# Nanobody variants against a TcpQ C-terminal domain protein

Target, a toxin co-regulated pilus biosynthesis protein Q C-terminal domain-containing protein from Oxalobacteraceae: MPPAPVKAAPPPLPTWEILPRDRSVRTALERWTASAGWQLSWELAVDYPVVARTSISGTFETAVEAVAQSLERAEVPVKAVMYRGNRVLRIVAKGSE

Starting binder, a 117-residue nanobody: QVQLVESGGGLVQSGDSLRLSCTASGRTSRLNVMGWYRQAPGKRRELVADILGERYPNYADSVKGRFTISRDNTKDTVYLQMNSLKPEDTAVYYCNARNLFRPLDYWGKGTQVTVSS

The two are predicted to dock like this:
């Protein structure tokens, strides 16, 4: 019998970047959802420019929550609603549901 | 307008700890990222750590596990706890504050950290 494998350290959490070349939050989330195997439903009439790079370490869900919180003081605050069963991310106005 | 004032730098020995503080004053309500950069002589300024809001830190690989960033928005202050310091950590440390979605980007004057072997 082969020996049990040495318990490996957990892999580093993925990094989710927002990049100025995305030009907007919607485009950054389109890229994230595509790489995570999710579908994006952007249900706002507005978008948010990206003017600086940042990185968020964590799960896809954590990164999405961080973006929503970073927009809490925007003119239209956002809420992220995630349906894990069919992997749909809805971006809606906070207080619209 | 925003001003950033760093404190807490100094001369320490390898293995010691330091805590840096940076307090923002002025129109601070739109600063959603605060953090620390460092620059050693002859090197480019590099990110050490930043934090989005109060809950989403990000660290350079060279400091992971040794440094901890935290932020208290009621005091407009970001902290960097630096443990297990090495001579390679010697640099001027600059506080930075910015917004991801607006062209707001502010820098402190820097504080020297020197780690002797």
């Amino acid at each position: 019998m082969p020996p049990a494998p040495v318990k490996a350290a957990p892999p580093p959490l993925p990094t989710w970047e927002i990049l100025p070349r995305d030009r907007s939050v919607r485009t950054a989330l389109e890229r994230w959802t595509a790489s995570a195997g999710w579908q994006l439903s952007w249900e706002l009439a507005v978008d948010y420019p990206v003017v600086a790079r940042t990185s968020i370490s964590g799960t896809f869900e954590t990164a999405v929550e961080a973006v929503a919180q970073s927009l809490e003081r925007a003119e239209v605050p956002v809420k992220a609603v995630m349906y894990r069963g069919n992997r749909v991310l809805r971006i809606v106005a906070k207080g619209s549901e | 307008q925003v001003q950033l004032v760093e404190s807490g730098g100094g001369l320490v020995q390898s293995g010691d700890s330091l805590r840096l503080s940076c307090t923002a004053s002025g129109r601070t309500s739109r600063l959603n990222v605060m953090g620390w950069y460092r620059q050693a002589p002859g090197k480019r300024r590099e990110l050490v750590a930043d934090i989005l809001g109060e809950r989403y830190p990000n660290y350079a690989d060279s400091v992971k596990g040794r440094f901890t960033i935290s932020r208290d928005n009621t005091k407009d202050t970001v902290y960097l706890q630096m443990n297990s310091l090495k001579p390679e950590d010697t640099a001027v440390y600059y506080c930075n504050a910015r917004n991801l979605f607006r062209p707001l980007d502010y820098w402190g004057k820097g504080t020297q950290v020197t780690v002797s072997s």

The site on the target comprised helical residues (V25, T62, E65, A66, Q69–L71), strand residues (I18, T54–I56) and loops (P49–R53, R73–E75). Numbering is sequential along each chain and follows no antibody scheme. Every structure and binding outcome here was computed, and none was measured.

In the starting model, the binder's CDR3 placed F101 against target V25, V50, S70 and L71, while L100 packed on target A52 and T54 and hydrogen-bonded backbone to backbone with V51 and A52. In CDR2, L52 lay against target I56, A66 and S70, Y56 covered target T62 and A66, and R55 hydrogen-bonded to target Q69. In CDR1, S29 made a backbone hydrogen bond to target R73. This design was the first running best.

## 1. R55→K/R98→Y

With R55→K/R98→Y, binding was expected to decrease relative to the running best. Binder R55 had hydrogen-bonded to target Q69, and R98, in CDR3, had only grazed target A52. Lysine keeps the charge but offers fewer hydrogen-bonding options than arginine. The variant could not be placed reliably, so neither change could be singled out, and both were dropped.

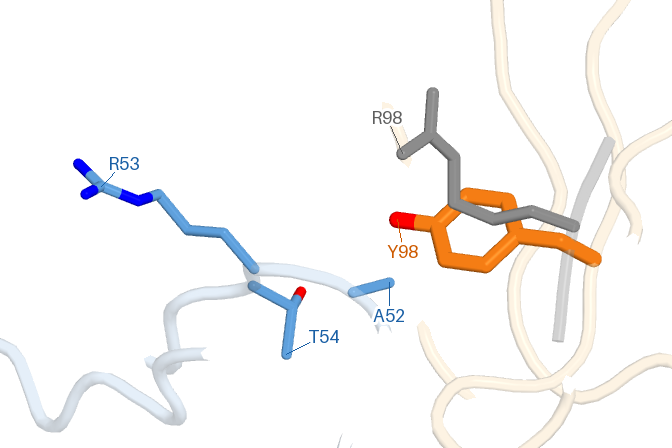
R98→Y near target A52, R53 and T54, with the old side chain in gray, the new one in orange and target residues in blue. Only one of the repeated predictions is pictured each time, with dashes for its possible hydrogen bonds; the discussion ignores those that don't recur across predictions.

## 2. L100→Y/P103→A

The L100→Y/P103→A variant's predicted affinity sank far below the running best. Binder L100 had joined backbone pairing with packing on target A52 and T54, while P103 had brushed target V51. A polar aromatic group or a less rigid CDR3 might have disturbed that arrangement, but the model was too uncertain to say. The pair was discarded.

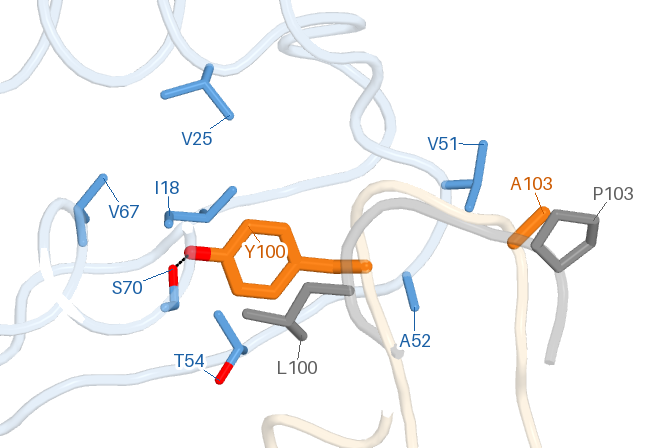
L100→Y/P103→A with target I18, V51, A52, T54 and S70.

## 3. L52→I/N99→D

Logged L52→I/N99→D. Predicted affinity for the target: worsened. Binder L52 had fitted against target I56, A66 and S70, and isoleucine moves the branch closer to the backbone. In CDR3, D99 added a charge where asparagine had skimmed the nonpolar target V51 and A52. Either could have mattered, and no dependable binding arrangement emerged. Neither was kept.

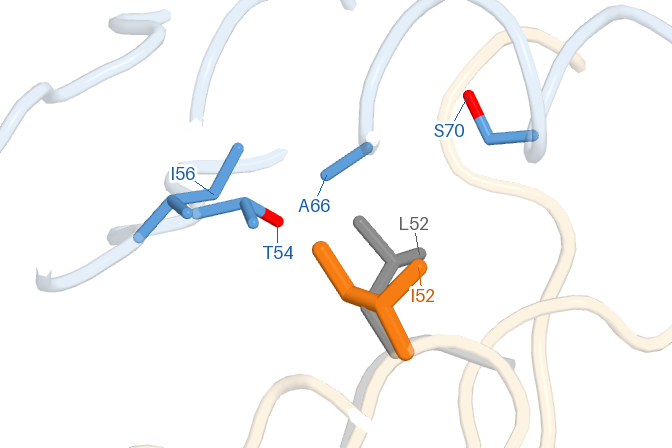
L52→I with target T54, I56, A66 and S70.

## 4. N58→Q/P103→H

With N58→Q/P103→H, predicted binding stayed about where it was. At binder position 58, in CDR2, a faint contact shifted from target S55 and S57 to T54 and S55. H103 packed on target V51, which proline had only brushed. That closer contact brought no evident net benefit, and the running best stood.

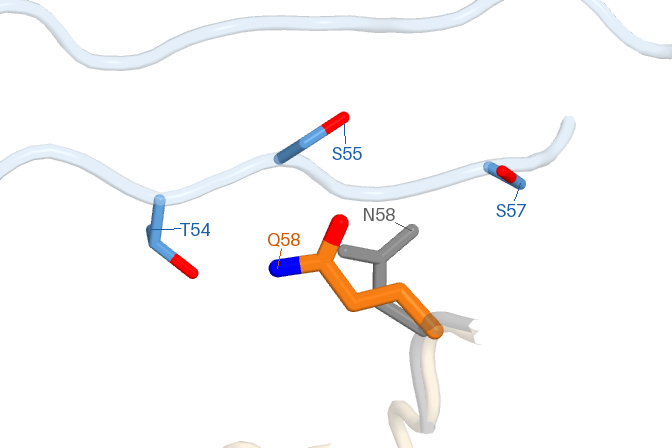
N58→Q with target T54, S55 and S57.

## 5. L100→A/R102→I

Binding was expected to fall with L100→A/R102→I. Alanine removed most of the binder side chain that had packed on target A52 and T54, whereas R102, also in CDR3, had made only passing contact with target V51. Lost packing was a plausible cause, though no trustworthy complex was available to confirm it. The variant was set aside.

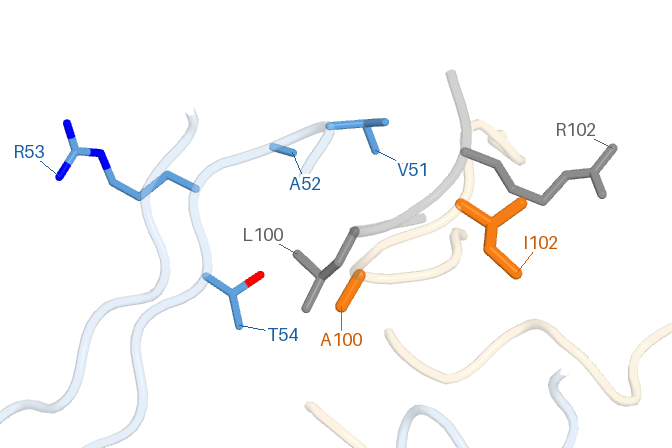
L100→A/R102→I with target V51, A52, R53 and T54.

## 6. L52→V/P103→F

The L52→V/P103→F variant's affinity probably fell below the running best. Valine shortened the binder's reach toward target I56, A66 and S70, and phenylalanine replaced the proline near target V51. The placement was unresolved. As in variant 3, a β-branched residue at 52 accompanied a loss, again alongside a second change. The starting design remained the running best.

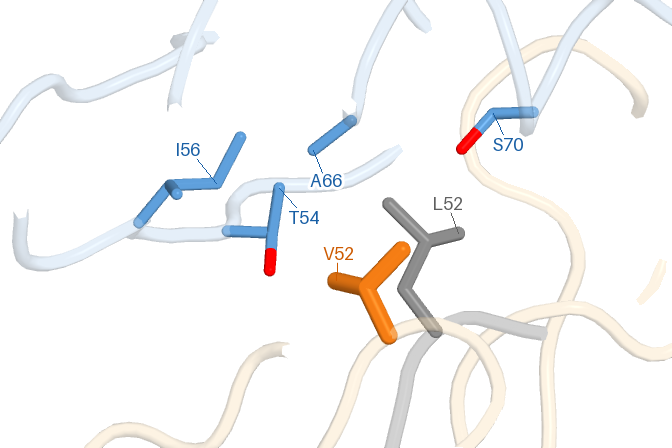
L52→V with target T54, I56, A66 and S70.

## 7. G53→L/R55→K

Logged G53→L/R55→K. Predicted affinity for the target: greatly improved. Binder G53, in CDR2, had made no lasting contact, whereas L53 packed on target Q69. K55 merely grazed Q69, giving up arginine's hydrogen bond. Binder Y56 gained packing on target I56, and L52 lost it on target S70.

The leucine probably helped by covering helix surface that glycine had left bare, although the changes were not tested separately. Both were carried forward as the new running best.

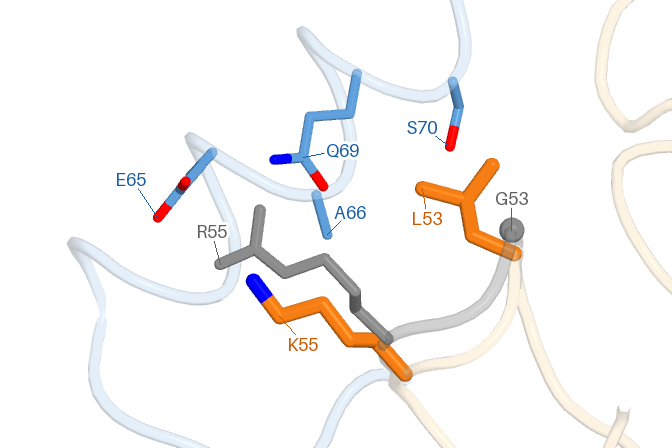
G53→L/R55→K with target E65, A66, Q69 and S70.

## 8. L52→M/K55→N

With L52→M/K55→N, predicted binding went down. Binder M52 reached target A66 as well as the I56 that leucine had touched, and L53 picked up target S70. N55, like lysine, only skimmed target Q69. The added packing did not explain the decline, though methionine's flexibility or the lost positive charge might have contributed. Neither change was retained.

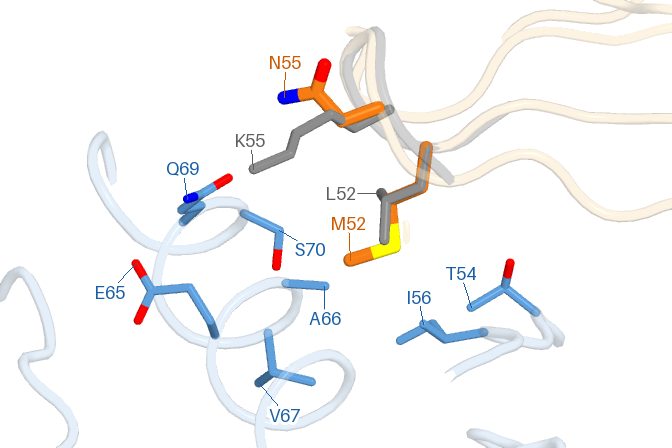
L52→M/K55→N with target I56, E65, A66, Q69 and S70.

## 9. R98→Y/N99→S

For R98→Y/N99→S, binding was expected to increase greatly over the running best. Where binder R98 had grazed target A52, Y98 packed on it and hydrogen-bonded to the backbone of target R53. S99 stayed in light contact with target V51 and A52, as asparagine had.

Tyrosine seemed suited to this loop, offering a ring for the small nonpolar side chain and a hydroxyl for the backbone. However, it had also been part of the loss in variant 1, so its benefit may have depended on L53 or S99. Both changes entered the running best.

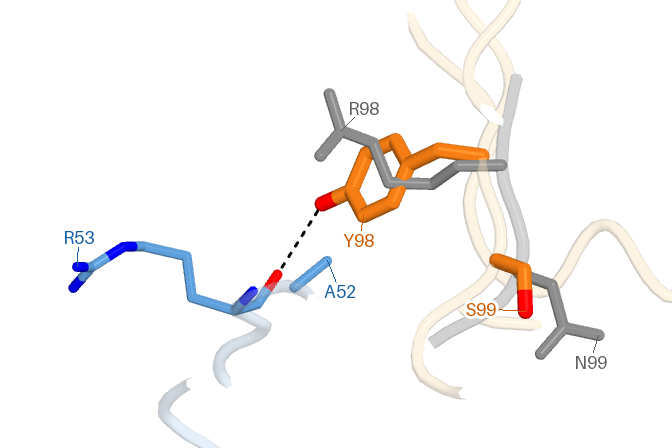
R98→Y/N99→S with target A52 and R53.

## 10. L52→F/Y56→V

The L52→F/Y56→V variant's predicted affinity dropped far below the running best. Binder L52 and Y56 had both rested on target I56, with the tyrosine also spanning target T62 and A66. Enlarging one and shrinking the other may have spoiled their joint fit between strand and helix. No reliable complex was found, and the pair was dropped.

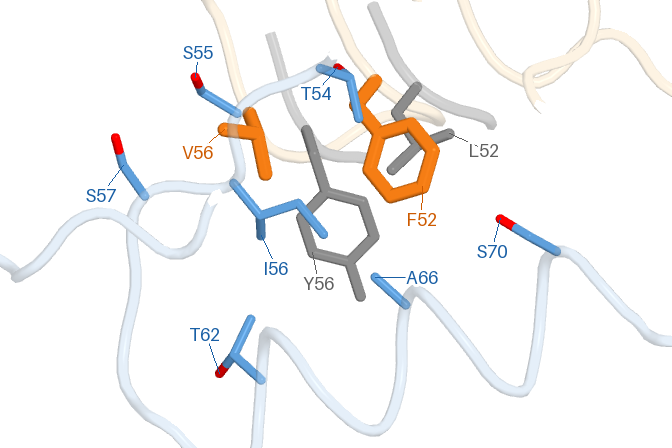
L52→F/Y56→V with target I56, T62, A66 and S70.

## 11. L52→R/F101→L

Logged L52→R/F101→L. Predicted affinity for the target: much worse. Arginine brought a charge to the binder position that had packed on the hydrophobic target I56. Leucine removed the ring that had lain against target V25, S70 and L71. Both were plausible liabilities, but the uncertain model could not separate them. The running best held.

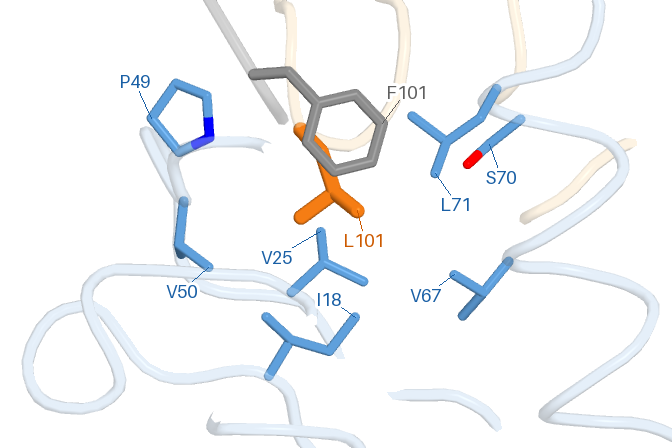
F101→L with target V25, V50, S70 and L71.

## 12. L52→Y/N58→L

With L52→Y/N58→L, predicted binding went down sharply. In the running best, binder N58 packed on target S55 and hydrogen-bonded to its backbone, a bond that a leucine side chain cannot make. Tyrosine also added bulk where binder L52 had met target I56. The variant had no well-defined position on the target and was not kept.

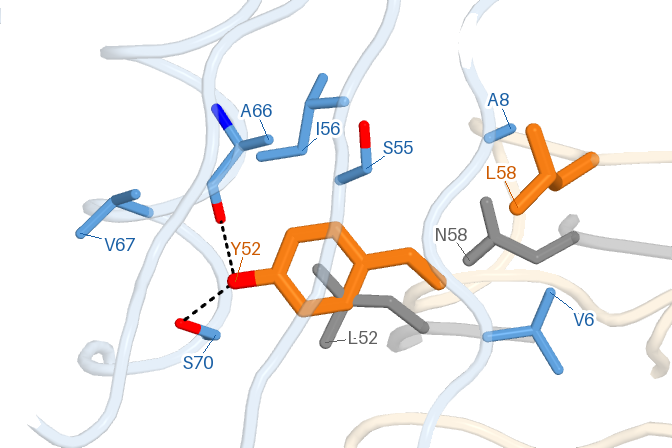
L52→Y/N58→L with target S55, I56, A66 and S70.

## 13. L100→F/P103→I

Binding was expected to decrease steeply with L100→F/P103→I. Binder L100 had paired with the backbone of target V51 and packed on target A52 and T54, while P103 had lightly touched V51. No convincing complex showed whether the new ring or the loss of proline's constraint mattered more. Both changes were discarded.

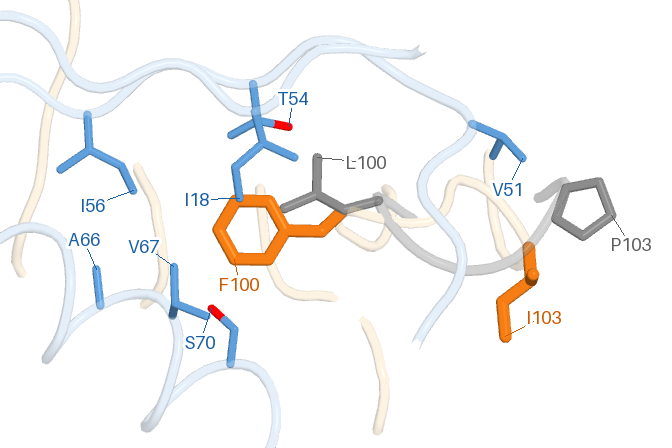
L100→F/P103→I with target I18, V51, T54 and S70.

## 14. P57→T/Y98→K

The P57→T/Y98→K variant's affinity probably sank below the running best. Binder position 57, in CDR2, made no persistent contact as either residue. K98 still packed on target A52 but lacked tyrosine's hydrogen bond to the target R53 backbone. This suggested that the bond mattered, though losing proline could also have altered CDR2. The running best was unchanged.

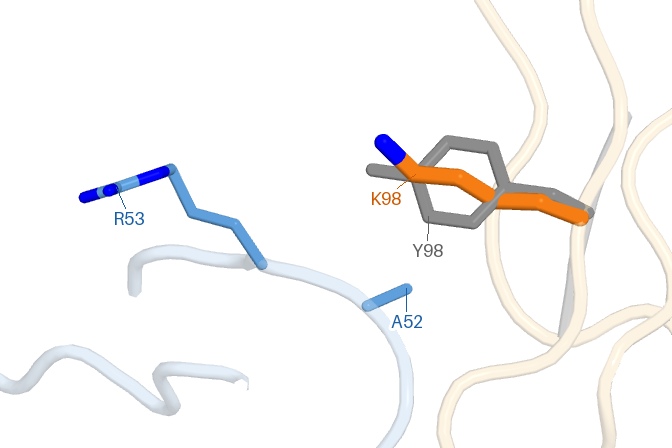
Y98→K with target A52 and R53.

## 15. L52→M/L53→V

Logged L52→M/L53→V. Predicted affinity for the target: greatly worsened. Binder M52 again added target A66 to its contact with I56. V53 touched target Q69 and S70 just as leucine had, and binder Y56 gained target Q69. These contacts did not account for the loss, although valine may have covered the same helix residues less fully. The variant was set aside.

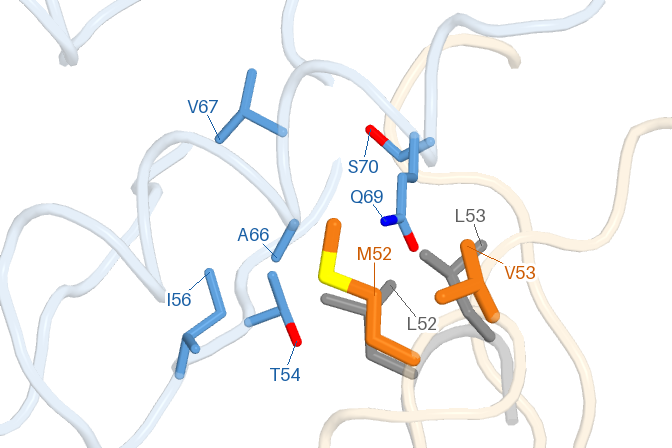
L52→M/L53→V with target I56, A66, Q69 and S70.

## 16. Y98→G/L100→F

With Y98→G/L100→F, predicted binding declined. Binder G98 lost tyrosine's hold on target A52 and R53. F100 packed on target I18, T54 and S70, no longer on A52, but paired with the backbones of both V51 and A52, so a ring could be accommodated here.

Elsewhere, binder L53 packed on target R73, E54 formed a salt bridge with it, and K55 hydrogen-bonded to target Q69. Binder N32 and N58 lost their hydrogen bonds to the backbones of target S70 and S55, respectively, and F101 left target V25. The gains apparently did not offset the losses, and neither change was kept.

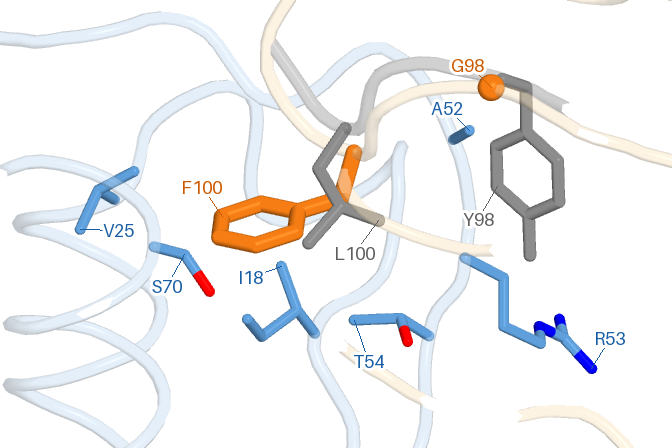
Y98→G/L100→F with target I18, A52, R53, T54 and S70.

## 17. Y56→H/F101→I

For Y56→H/F101→I, binding was expected to fall far below the running best. Binder H56 kept target I56 and A66 but lost T62. I101 kept target L71 but exchanged V25 and S70 for P49 and A74. Binder R102 gained a hydrogen bond to the target A74 backbone, and E54 formed a salt bridge with target R73, though binder R71 also brought a like charge near R73. The smaller side chains probably filled their sites less well. Both were dropped.

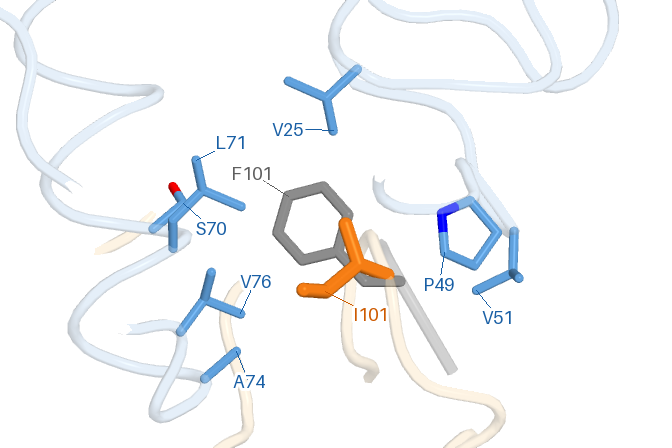
F101→I with target V25, P49, S70, L71 and A74.

## 18. L52→F/Y56→L

The L52→F/Y56→L variant's predicted affinity fell well short of the running best, a large loss. As in variant 10, the binder's packing on target I56, T62 and A66 gave way to an uncertain placement. Leucine at 56 did not rescue the combination, but both variants carried F52, so the responsible position stayed unclear. The pair was not retained.

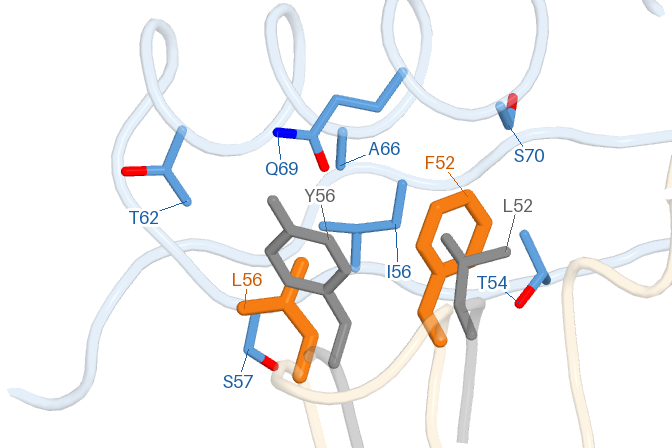
L52→F/Y56→L with target I56, T62, A66 and S70.

## The best design and what the target favors

Variant 9, carrying G53→L/R55→K/R98→Y/N99→S, was the best overall, with a confidently modelled interface and far stronger predicted binding than the start.

Final sequence: QVQLVESGGGLVQSGDSLRLSCTASGRTSRLNVMGWYRQAPGKRRELVADILLEKYPNYADSVKGRFTISRDNTKDTVYLQMNSLKPEDTAVYYCNAYSLFRPLDYWGKGTQVTVSS

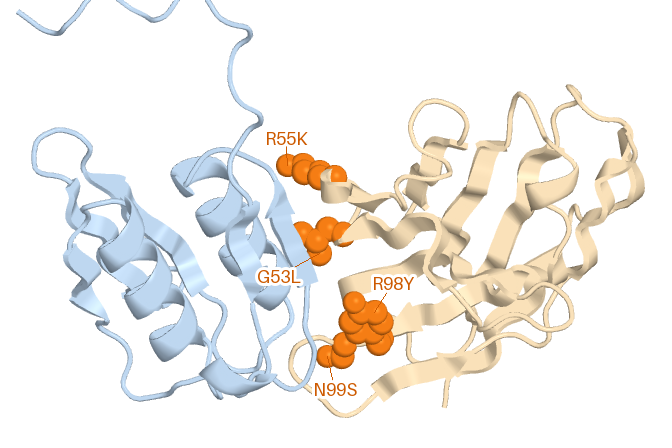
The final complex, with the target in pale blue, the binder in pale orange and side chains that differ from the start as orange spheres.

The predictions favored close nonpolar packing supported by hydrogen bonds to the target's backbone. In CDR3, that meant tyrosine at 98 to cover target A52 and bond to R53, leucine at 100 to pack on target A52 and T54 while pairing with V51, and phenylalanine at 101 against target V25, S70 and L71.

In CDR2, they favored leucine at 52 on target I56, leucine at 53 on target Q69 and S70, and tyrosine at 56 across target I56, T62 and A66. Binder N58 and, in CDR1, N32 supplied small polar groups for the backbones of target S55 and S70. K55 and S99 came with the gains but touched the target only lightly.

The predictions argued against replacing L52, whether with β-branched, flexible, aromatic or charged residues, against resizing L100 or shortening L53, and against giving up the rings of Y56, Y98 and F101. Because changes always came in pairs, each preference remains an inference. Extra contacts, even a salt bridge to target R73, were not enough to raise predicted affinity when these core residues were replaced.